# Minibinder variants against Thioesterase III

Target, Thioesterase III: MSLSSVQLRVRGYHLDGYGHVNNARYLEFMEEGRWAFFDEHPSLMKELHDAGRAFVVVNLNIDYRAAAVQGDDLVIMTGIVEVGERSAICHHQIRRKDGQLVAKADLTFVLLDIRANKASPIEGHVRDTLASLTVEKSVFAD

Starting binder: SLLFTFYRGGIKIKVIITVVPDENKPGGKYPRVNIDFYFAETDLPIASPKNAEFAKIALDELNPTIEELDDEIAKQ

Here is the predicted structure of the unmutated complex.
């Protein structure tokens, strides 16, 4: 699937002293979305693992649009929206089940050669696979 | 910008969190946040599998500051 979808209910332990989901918890929700996304592409993940490479986040740009509170049911959508020569962009949107946008994010990631501790180009079968999974941001609102 | 430093594995990590009003939201409520990672001693950028964890640590620590800054922006 080109998009992953994860549902969760906000619990009291997600909240800060203001009664809202702590800003850091949204990153955990997005991380669950990325795991769900890559779990649907095991041959890609095996190829990267066998080559000693991993995707690593190097920048996050997060838009907090509405506070989530205890009892909210959230849907986390995750997908790839851009593949460059050395980096790619993973996009997340978090919505209440009624469709209200709670947060969105663009995460820039690079393909790290773990042993060399160096970014490597996104090319070959890895690039072709990511390109086949790339979607326009407009599909997150469908 | 907000700056948070901490040690992990004997290395000092610097996370820079830039909080800006979203120009398309009247009053600037609920900010846009940009997060970057550096080695504190050299200011070289970090490309690490642990960056997602560093971001969570920094946001968790700075959450009250971000909430208070967001409230002040919303008053304007």
């Amino acid at each position: 699937m080109s998009l992953s979808s994860v549902q969760l209910r906000v619990r009291g332990y997600h909240l800060d002293g203001y009664g809202h989901v702590n800003n850091a918890r949204y990153l955990e929700f997005m991380e669950e979305g990325r795991w769900a996304f890559f779990d649907e592409h095991p041959s890609l993940m095996k190829e990267l693992h066998d080559a000693g490479r991993a995707f690593v986040v190097v920048n996050l740009n997060i838009d907090y649009r509405a506070a989530a509170v205890q009892g909210d049911d959230l849907v986390i959508m995750t997908g790839i929206v851009e593949v460059g020569e050395r980096s790619a962009i993973c996009h997340h949107q978090i919505r209440r089940k009624d469709g209200q946008l709670v947060a969105k994010a663009d995460l820039t990631f690079v393909l790290l050669d773990i042993r060399a501790n160096k970014a490597s180009p996104i090319e070959g079968h890895v690039r072709d696979t990511l390109a086949s999974l790339t979607v326009e941001k407009s599909v997150f609102a469908d | 910008s907000l700056l948070f430093t901490f040690y992990r594995g004997g290395i000092k990590i610097k996370v820079i969190i830039t909080v800006v009003p979203d120009e398309n939201k009247p009053g600037g409520k609920y900010p846009r946040v940009n997060i970057d990672f550096y080695f504190a001693e050299t200011d070289l950028p970090i490309a690490s599998p642990k960056n997602a964890e560093f971001a969570k640590i920094a946001l968790d620590e700075l959450n009250p500051t971000i909430e208070e800054l967001d409230d002040e922006i919303a008053k304007q």

All structures and binding effects described here were computed, and none is an experimental measurement.

## Variant 1: A55V

The binder's helical Ala55, which only grazed target Leu27 and Leu60, became valine. Predicted binding was greatly reduced, and the starting design remained the running best. No reliable bound structure emerged. A branched side chain may be too bulky here, and valine also suits helices less well than alanine.

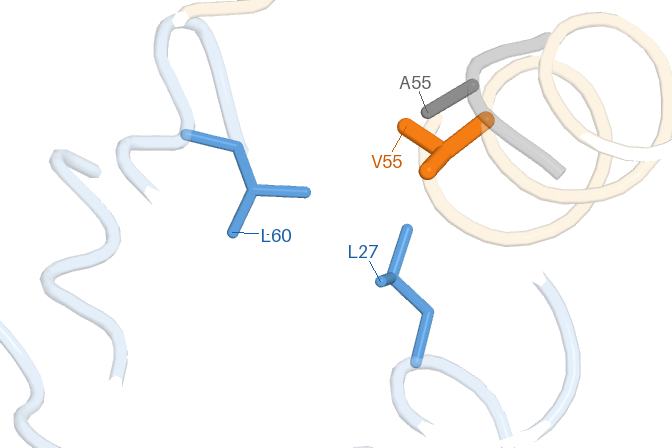
A55V beside target Leu27 and Leu60, with the old side chain gray, the new one orange and target residues blue. These views use one predicted model apiece and draw its polar contacts as dashes; only those that persist from model to model count as bonds in the text.

## Variant 2: L59F

Phenylalanine replaced Leu59, which lay on the binder's helix against target Ala24 and Leu27. The result was a large predicted loss, so leucine stayed. The variant could not be placed with confidence, perhaps because a rigid ring fits this hydrophobic patch poorly.

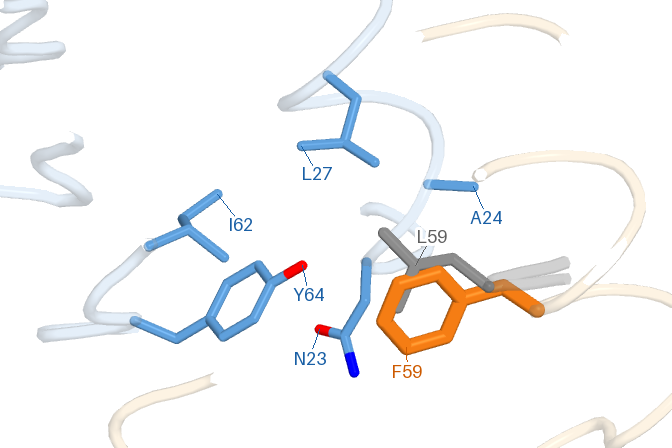
L59F with target Asn23, Ala24, Leu27, Ile62 and Tyr64.

## Variant 3: N51H

Asn51 in the binder's helix, hydrogen-bonded to the backbone of target Val57, became histidine. Predicted binding was sharply reduced, and the mutation was dropped. Histidine kept the bond, but the binder shifted: its Val33 paired with the backbone of target Tyr64 instead of Ile62, and its Pro31 lost the pairing with Tyr64. The larger side chain probably pushed the strands out of their original alignment.

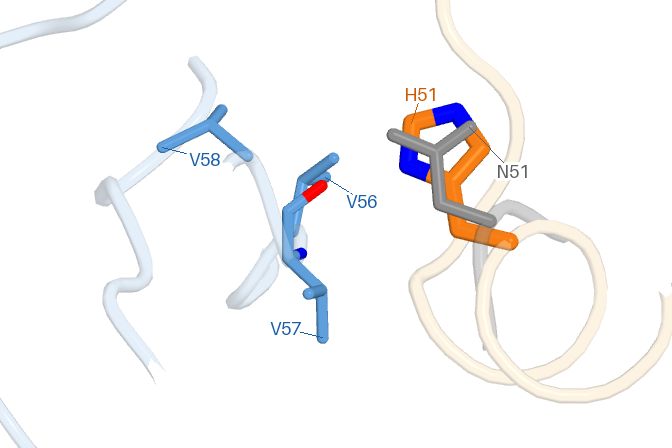
N51H beside target Val56, Val57 and Val58.

## Variant 4: R32N

Arg32, on the binder's third strand, formed a salt bridge with target Asp63. With asparagine there, predicted binding was essentially unchanged, and the running best kept arginine. Binder Asn32 and Asn34 hydrogen-bonded to target Asn61, while binder Lys25 formed a salt bridge with Asp63, plausibly making up for the lost one.

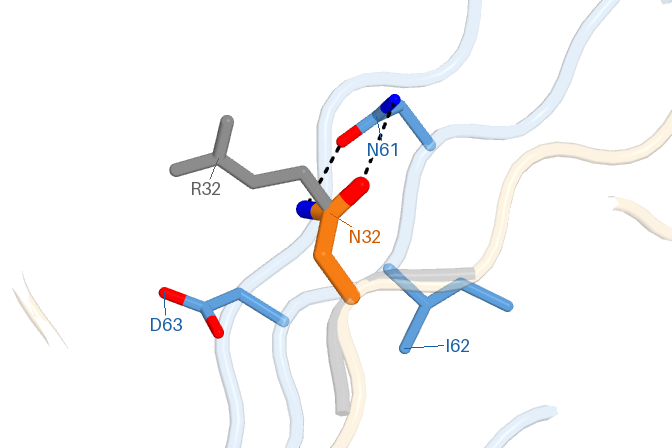
R32N beside target Asn61, Ile62 and Asp63.

## Variant 5: P49L

Leucine replaced Pro49, which sat early in the binder's helix against target Val56 and Leu112. A large predicted loss followed, and proline was retained. There was no dependable pose to inspect, but the longer side chain may not fit the space.

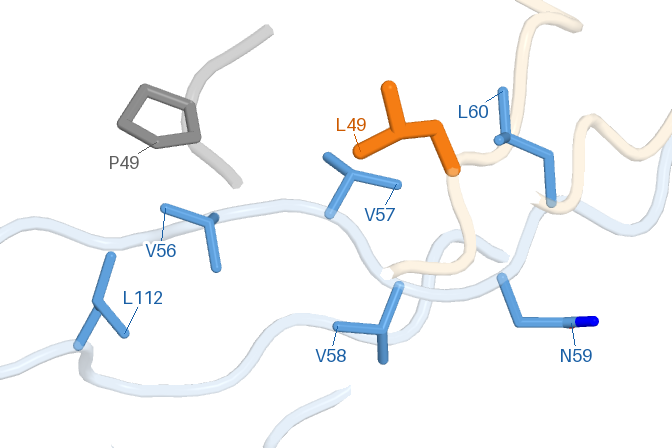
P49L laid onto the earlier design's pose, near target Val56 to Leu60 and Leu112.

## Variant 6: P49I

The same binder proline, resting on target Val56 and Leu112, became isoleucine. Predicted binding was again greatly reduced, leaving the running best as it was. The bound arrangement was uncertain here too. Together, the two variants suggest that hydrophobicity cannot substitute for proline's compact ring or constrained backbone.

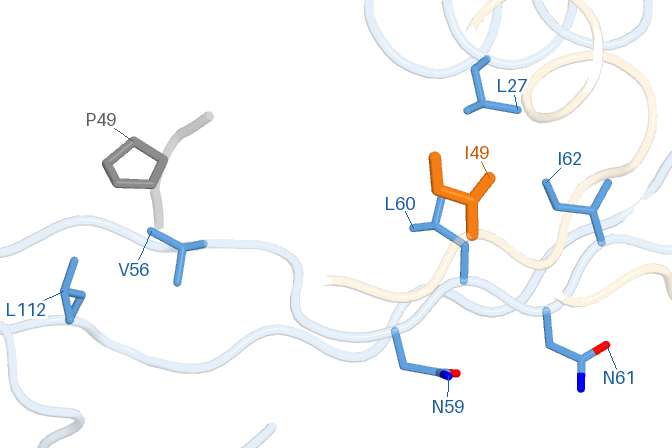
P49I laid onto the earlier design's pose, with target residues including Val56, Leu60 and Leu112.

## Variant 7: A52M

Ala52, in the binder's helix, had no consistent contact with the target and was changed to methionine. Predicted binding improved, making this variant the running best. Met52 reached target Leu27, Val57 and Leu60, probably covering hydrophobic surface that alanine was too short to touch.

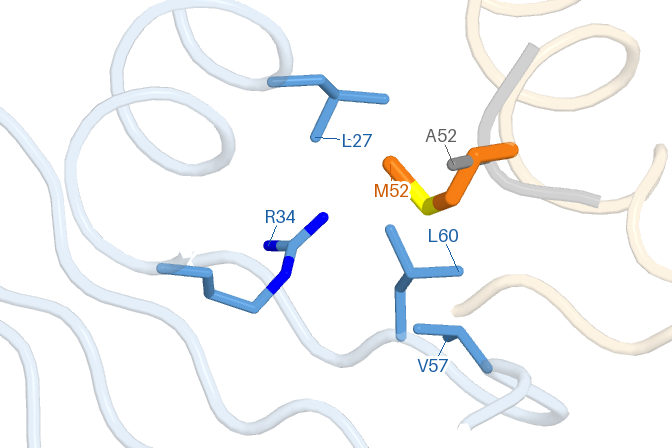
A52M among target Leu27, Arg34, Val57 and Leu60.

## Variant 8: I66T

Threonine replaced the binder's helical Ile66, which leaned against target Asn23. This brought a predicted loss and was not kept. Thr66 made no lasting contact. Although binder Thr65 now touched target Tyr18, binder Asp60 and Asn63 lost their hydrogen bonds to target Asn22 and Asp16, respectively. Isoleucine may therefore steady this polar network.

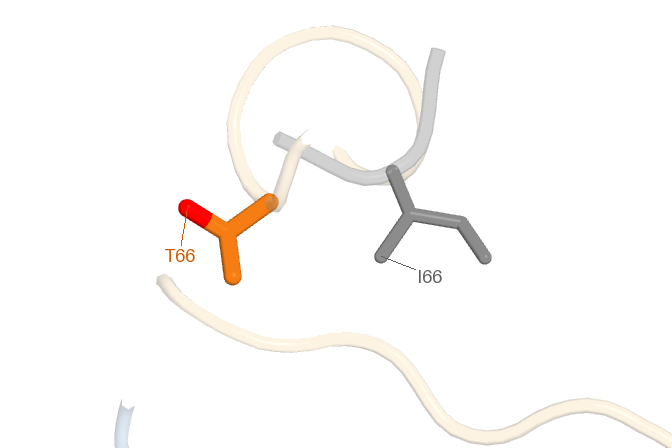
I66T with the old binder laid onto the new pose and no target residue near enough to draw.

## Variant 9: E68M

Glu68 on the binder's helix, which just brushed target Tyr18, became methionine. Predicted binding stayed about level, so glutamate remained. Met68 found no stable partner, suggesting that this position contributes little to the interface.

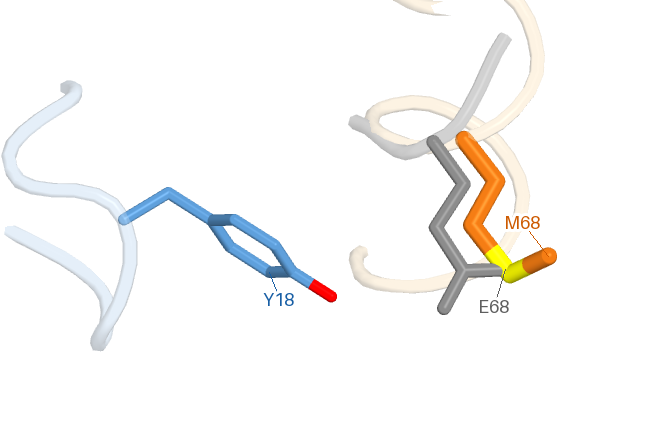
E68M near target Tyr18.

## Variant 10: E67F

Phenylalanine replaced the binder's helical Glu67, which touched target Tyr18, hydrogen-bonded to His20 and lay against the similarly charged Asp16. There was no clear predicted gain or loss, and the mutation was set aside. Phe67 settled against target Asn23 and Tyr64 instead. New packing and relief from repulsion may have balanced the contacts given up.

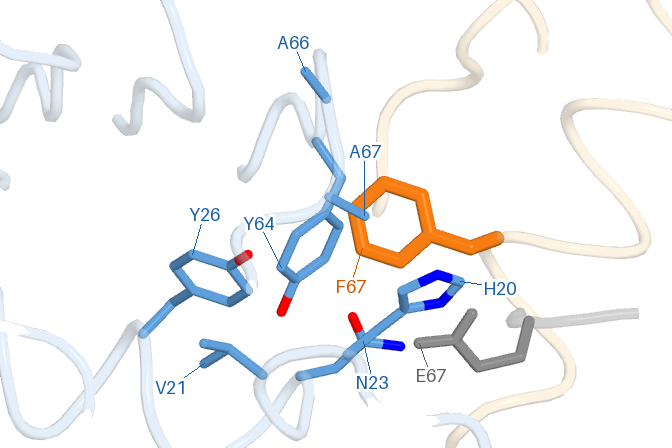
E67F with target residues including His20, Asn23 and Tyr64.

## Variant 11: F37G

Phe37, on the binder's third strand, lay against target Val58 and Leu60 and was changed to glycine. The outcome was a predicted gain, and F37G joined A52M in the running best. Gly37 scarcely reached Val58, but binder Ala55 now met target Leu60, and binder Arg32 met target Asn61. Removing the ring may have let the binder seat better, though the contacts do not fully explain the gain.

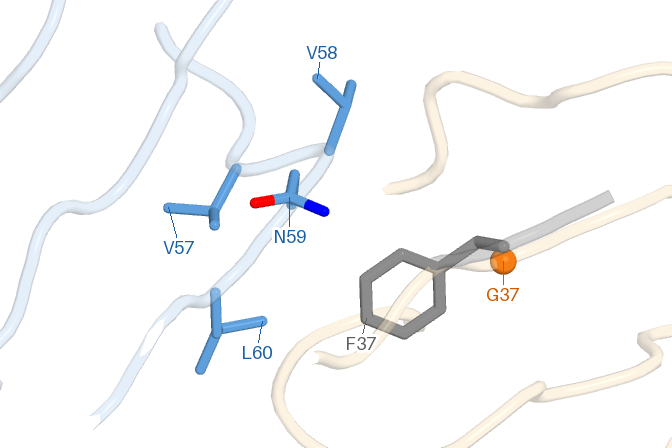
F37G beside target Val57, Val58, Asn59 and Leu60.

## Variant 12: R32E

Binder Arg32, now resting on target Asn61 and still salt-bridged to Asp63, became glutamate. Predicted binding was reduced, and arginine stayed. Glu32 still touched Asn61 but put a negative charge beside Asp63. Since neutral asparagine had been tolerated earlier, repulsion is a likelier cause than the missing salt bridge alone.

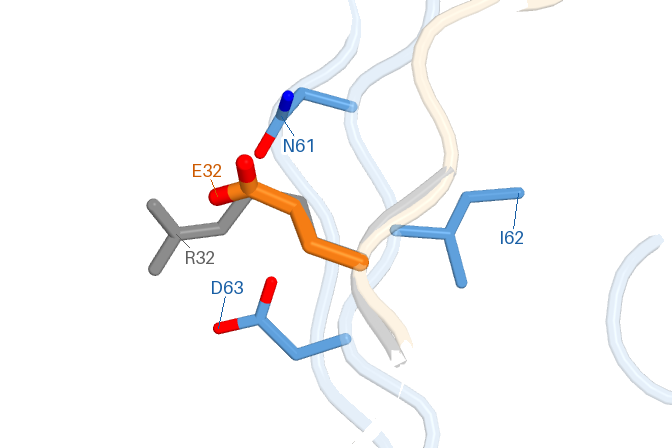
R32E beside target Asn61, Ile62 and Asp63.

## Variant 13: A47P

Proline replaced Ala47, a binder loop residue in glancing contact with target Val56, Val58, Val110, Leu112 and Asn117. Predicted binding was effectively unchanged, and alanine was kept. Pro47 rested against Leu112, apparently adding too little to matter.

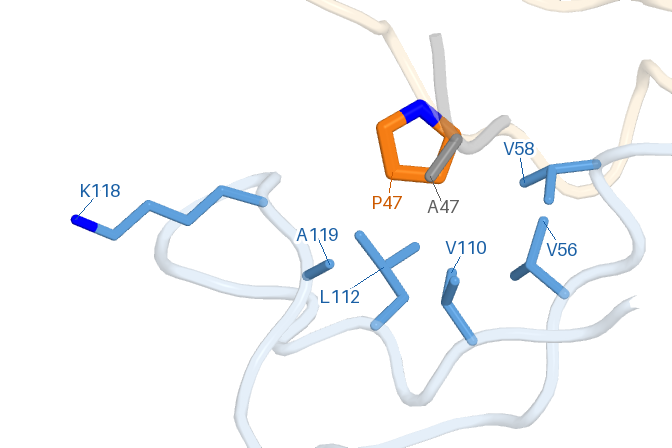
A47P with target residues including Val56, Val58, Val110 and Leu112.

## Variant 14: Y30Q

Tyr30, on the binder's third strand, hydrogen-bonded to target Asp63 and lay against both Asp63 and Arg65. Changing it to glutamine produced a large predicted loss, so tyrosine remained. Gln30 touched and hydrogen-bonded to Arg65 but no longer engaged Asp63. The broad ring and its hydroxyl probably span this charged pair better than a flexible amide does.

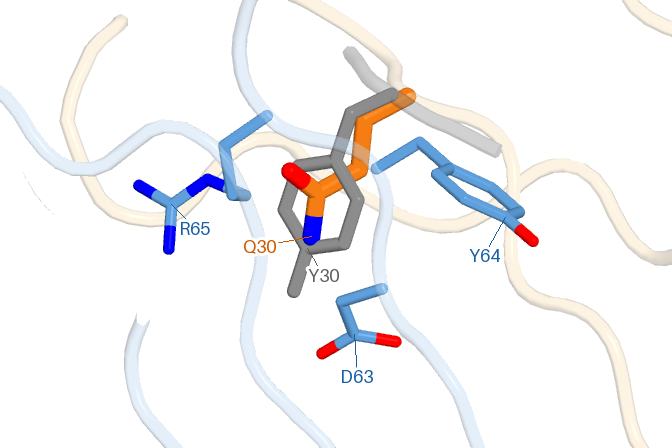
Y30Q beside target Asp63, Tyr64 and Arg65.

## Variant 15: R32P

Binder Arg32, with its contacts to target Asn61 and Asp63, was changed to proline. Predicted binding was severely reduced, and the running best stood. No trustworthy complex was obtained. Proline lacks a backbone amide hydrogen and fits strands poorly, so it likely distorted the segment that pairs with the target.

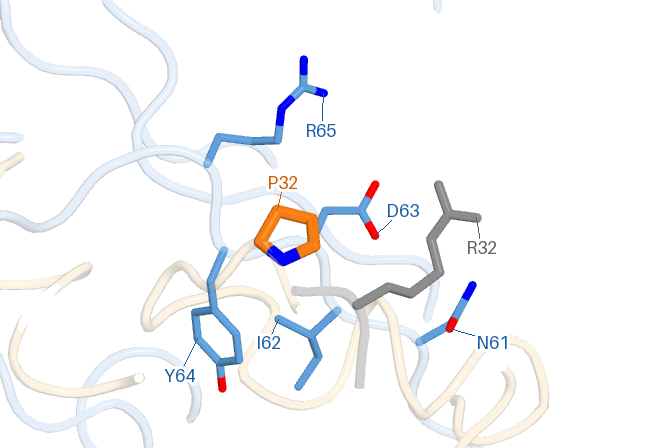
R32P laid onto the earlier design's pose, alongside target Asn61 to Arg65.

## Variant 16: M52E

Glutamate replaced the binder's Met52, which nestled against target Leu27, Val57 and Leu60. Predicted binding improved, and this variant, still carrying F37G, became the running best. Glu52 formed a salt bridge with target Arg34. That attraction seemingly outweighed the nearby negative charge of target Glu31 and the lost packing, including that of binder Ala55 on target Leu60. Methionine and glutamate may each have helped by reaching partners beyond alanine's range.

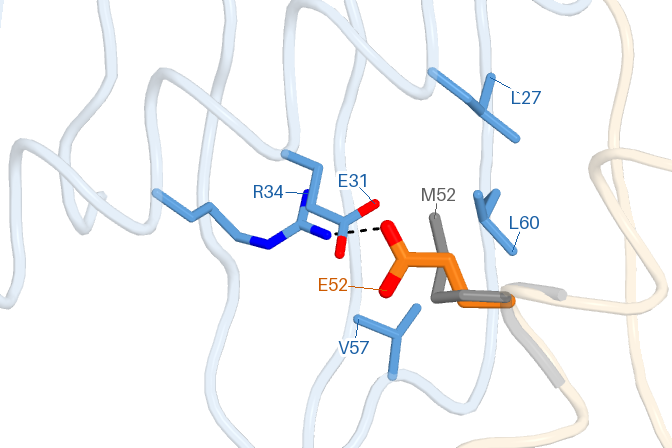
M52E among target Leu27, Glu31, Arg34, Val57 and Leu60.

## Variant 17: D70K

Asp70, on the binder's helix and without a regular target partner, became lysine. Predicted binding was about the same, and the mutation was not carried forward. Lys70 hydrogen-bonded to target Asn23 and touched Tyr64, while binder Glu67 also bonded to Asn23. The contacts do not explain why no gain followed.

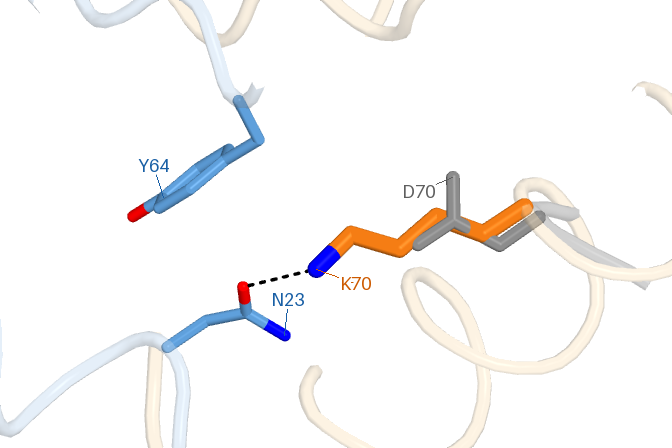
D70K near target Asn23 and Tyr64.

## The overall best design

Variant 16 was the best overall. It differed from the start by F37G and A52E, the latter reached through methionine, and its predicted binding was greatly improved, with a confidently modelled interface.

Its sequence: SLLFTFYRGGIKIKVIITVVPDENKPGGKYPRVNIDGYFAETDLPIASPKNEEFAKIALDELNPTIEELDDEIAKQ

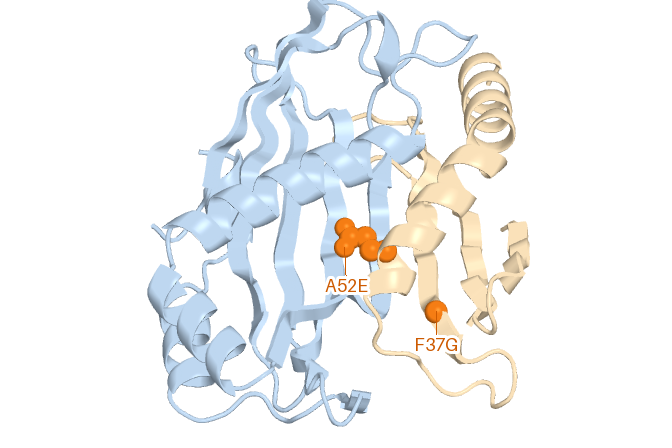
The whole final complex, with the target pale blue, the binder pale orange and the changes from the start, F37G and A52E, as orange spheres.

## What this target wants from a binder

The predictions favored a binder strand whose Pro31, Val33 and Ile35 made backbone hydrogen bonds with target Tyr64, Ile62 and Leu60, supported by bonds from binder Asn34 and Asp36 to target Asn59. Along this strand they preferred tyrosine at 30, accepted arginine or neutral asparagine at 32, and favored glycine over phenylalanine at 37.

On the binder's helix, they favored compact residues at Pro49, Asn51 and Ala55, and aliphatic packing from Leu59 and Ile66. Position 52 benefited from a longer side chain, most of all a glutamate reaching target Arg34. Binder Lys56 paired with target Glu28 and Glu31, while binder Asp60 and Asn63 bonded to the target's polar patch of Asp16, Asn22 and Asn23, although these binder positions were never varied.

The predictions argued against a negative charge or proline at binder position 32, glutamine at 30, threonine at 66, and the bulkier replacements tried at 49, 51, 55 and 59. The mutations at 47, 67, 68 and 70 made little predicted difference, even where they created new contacts.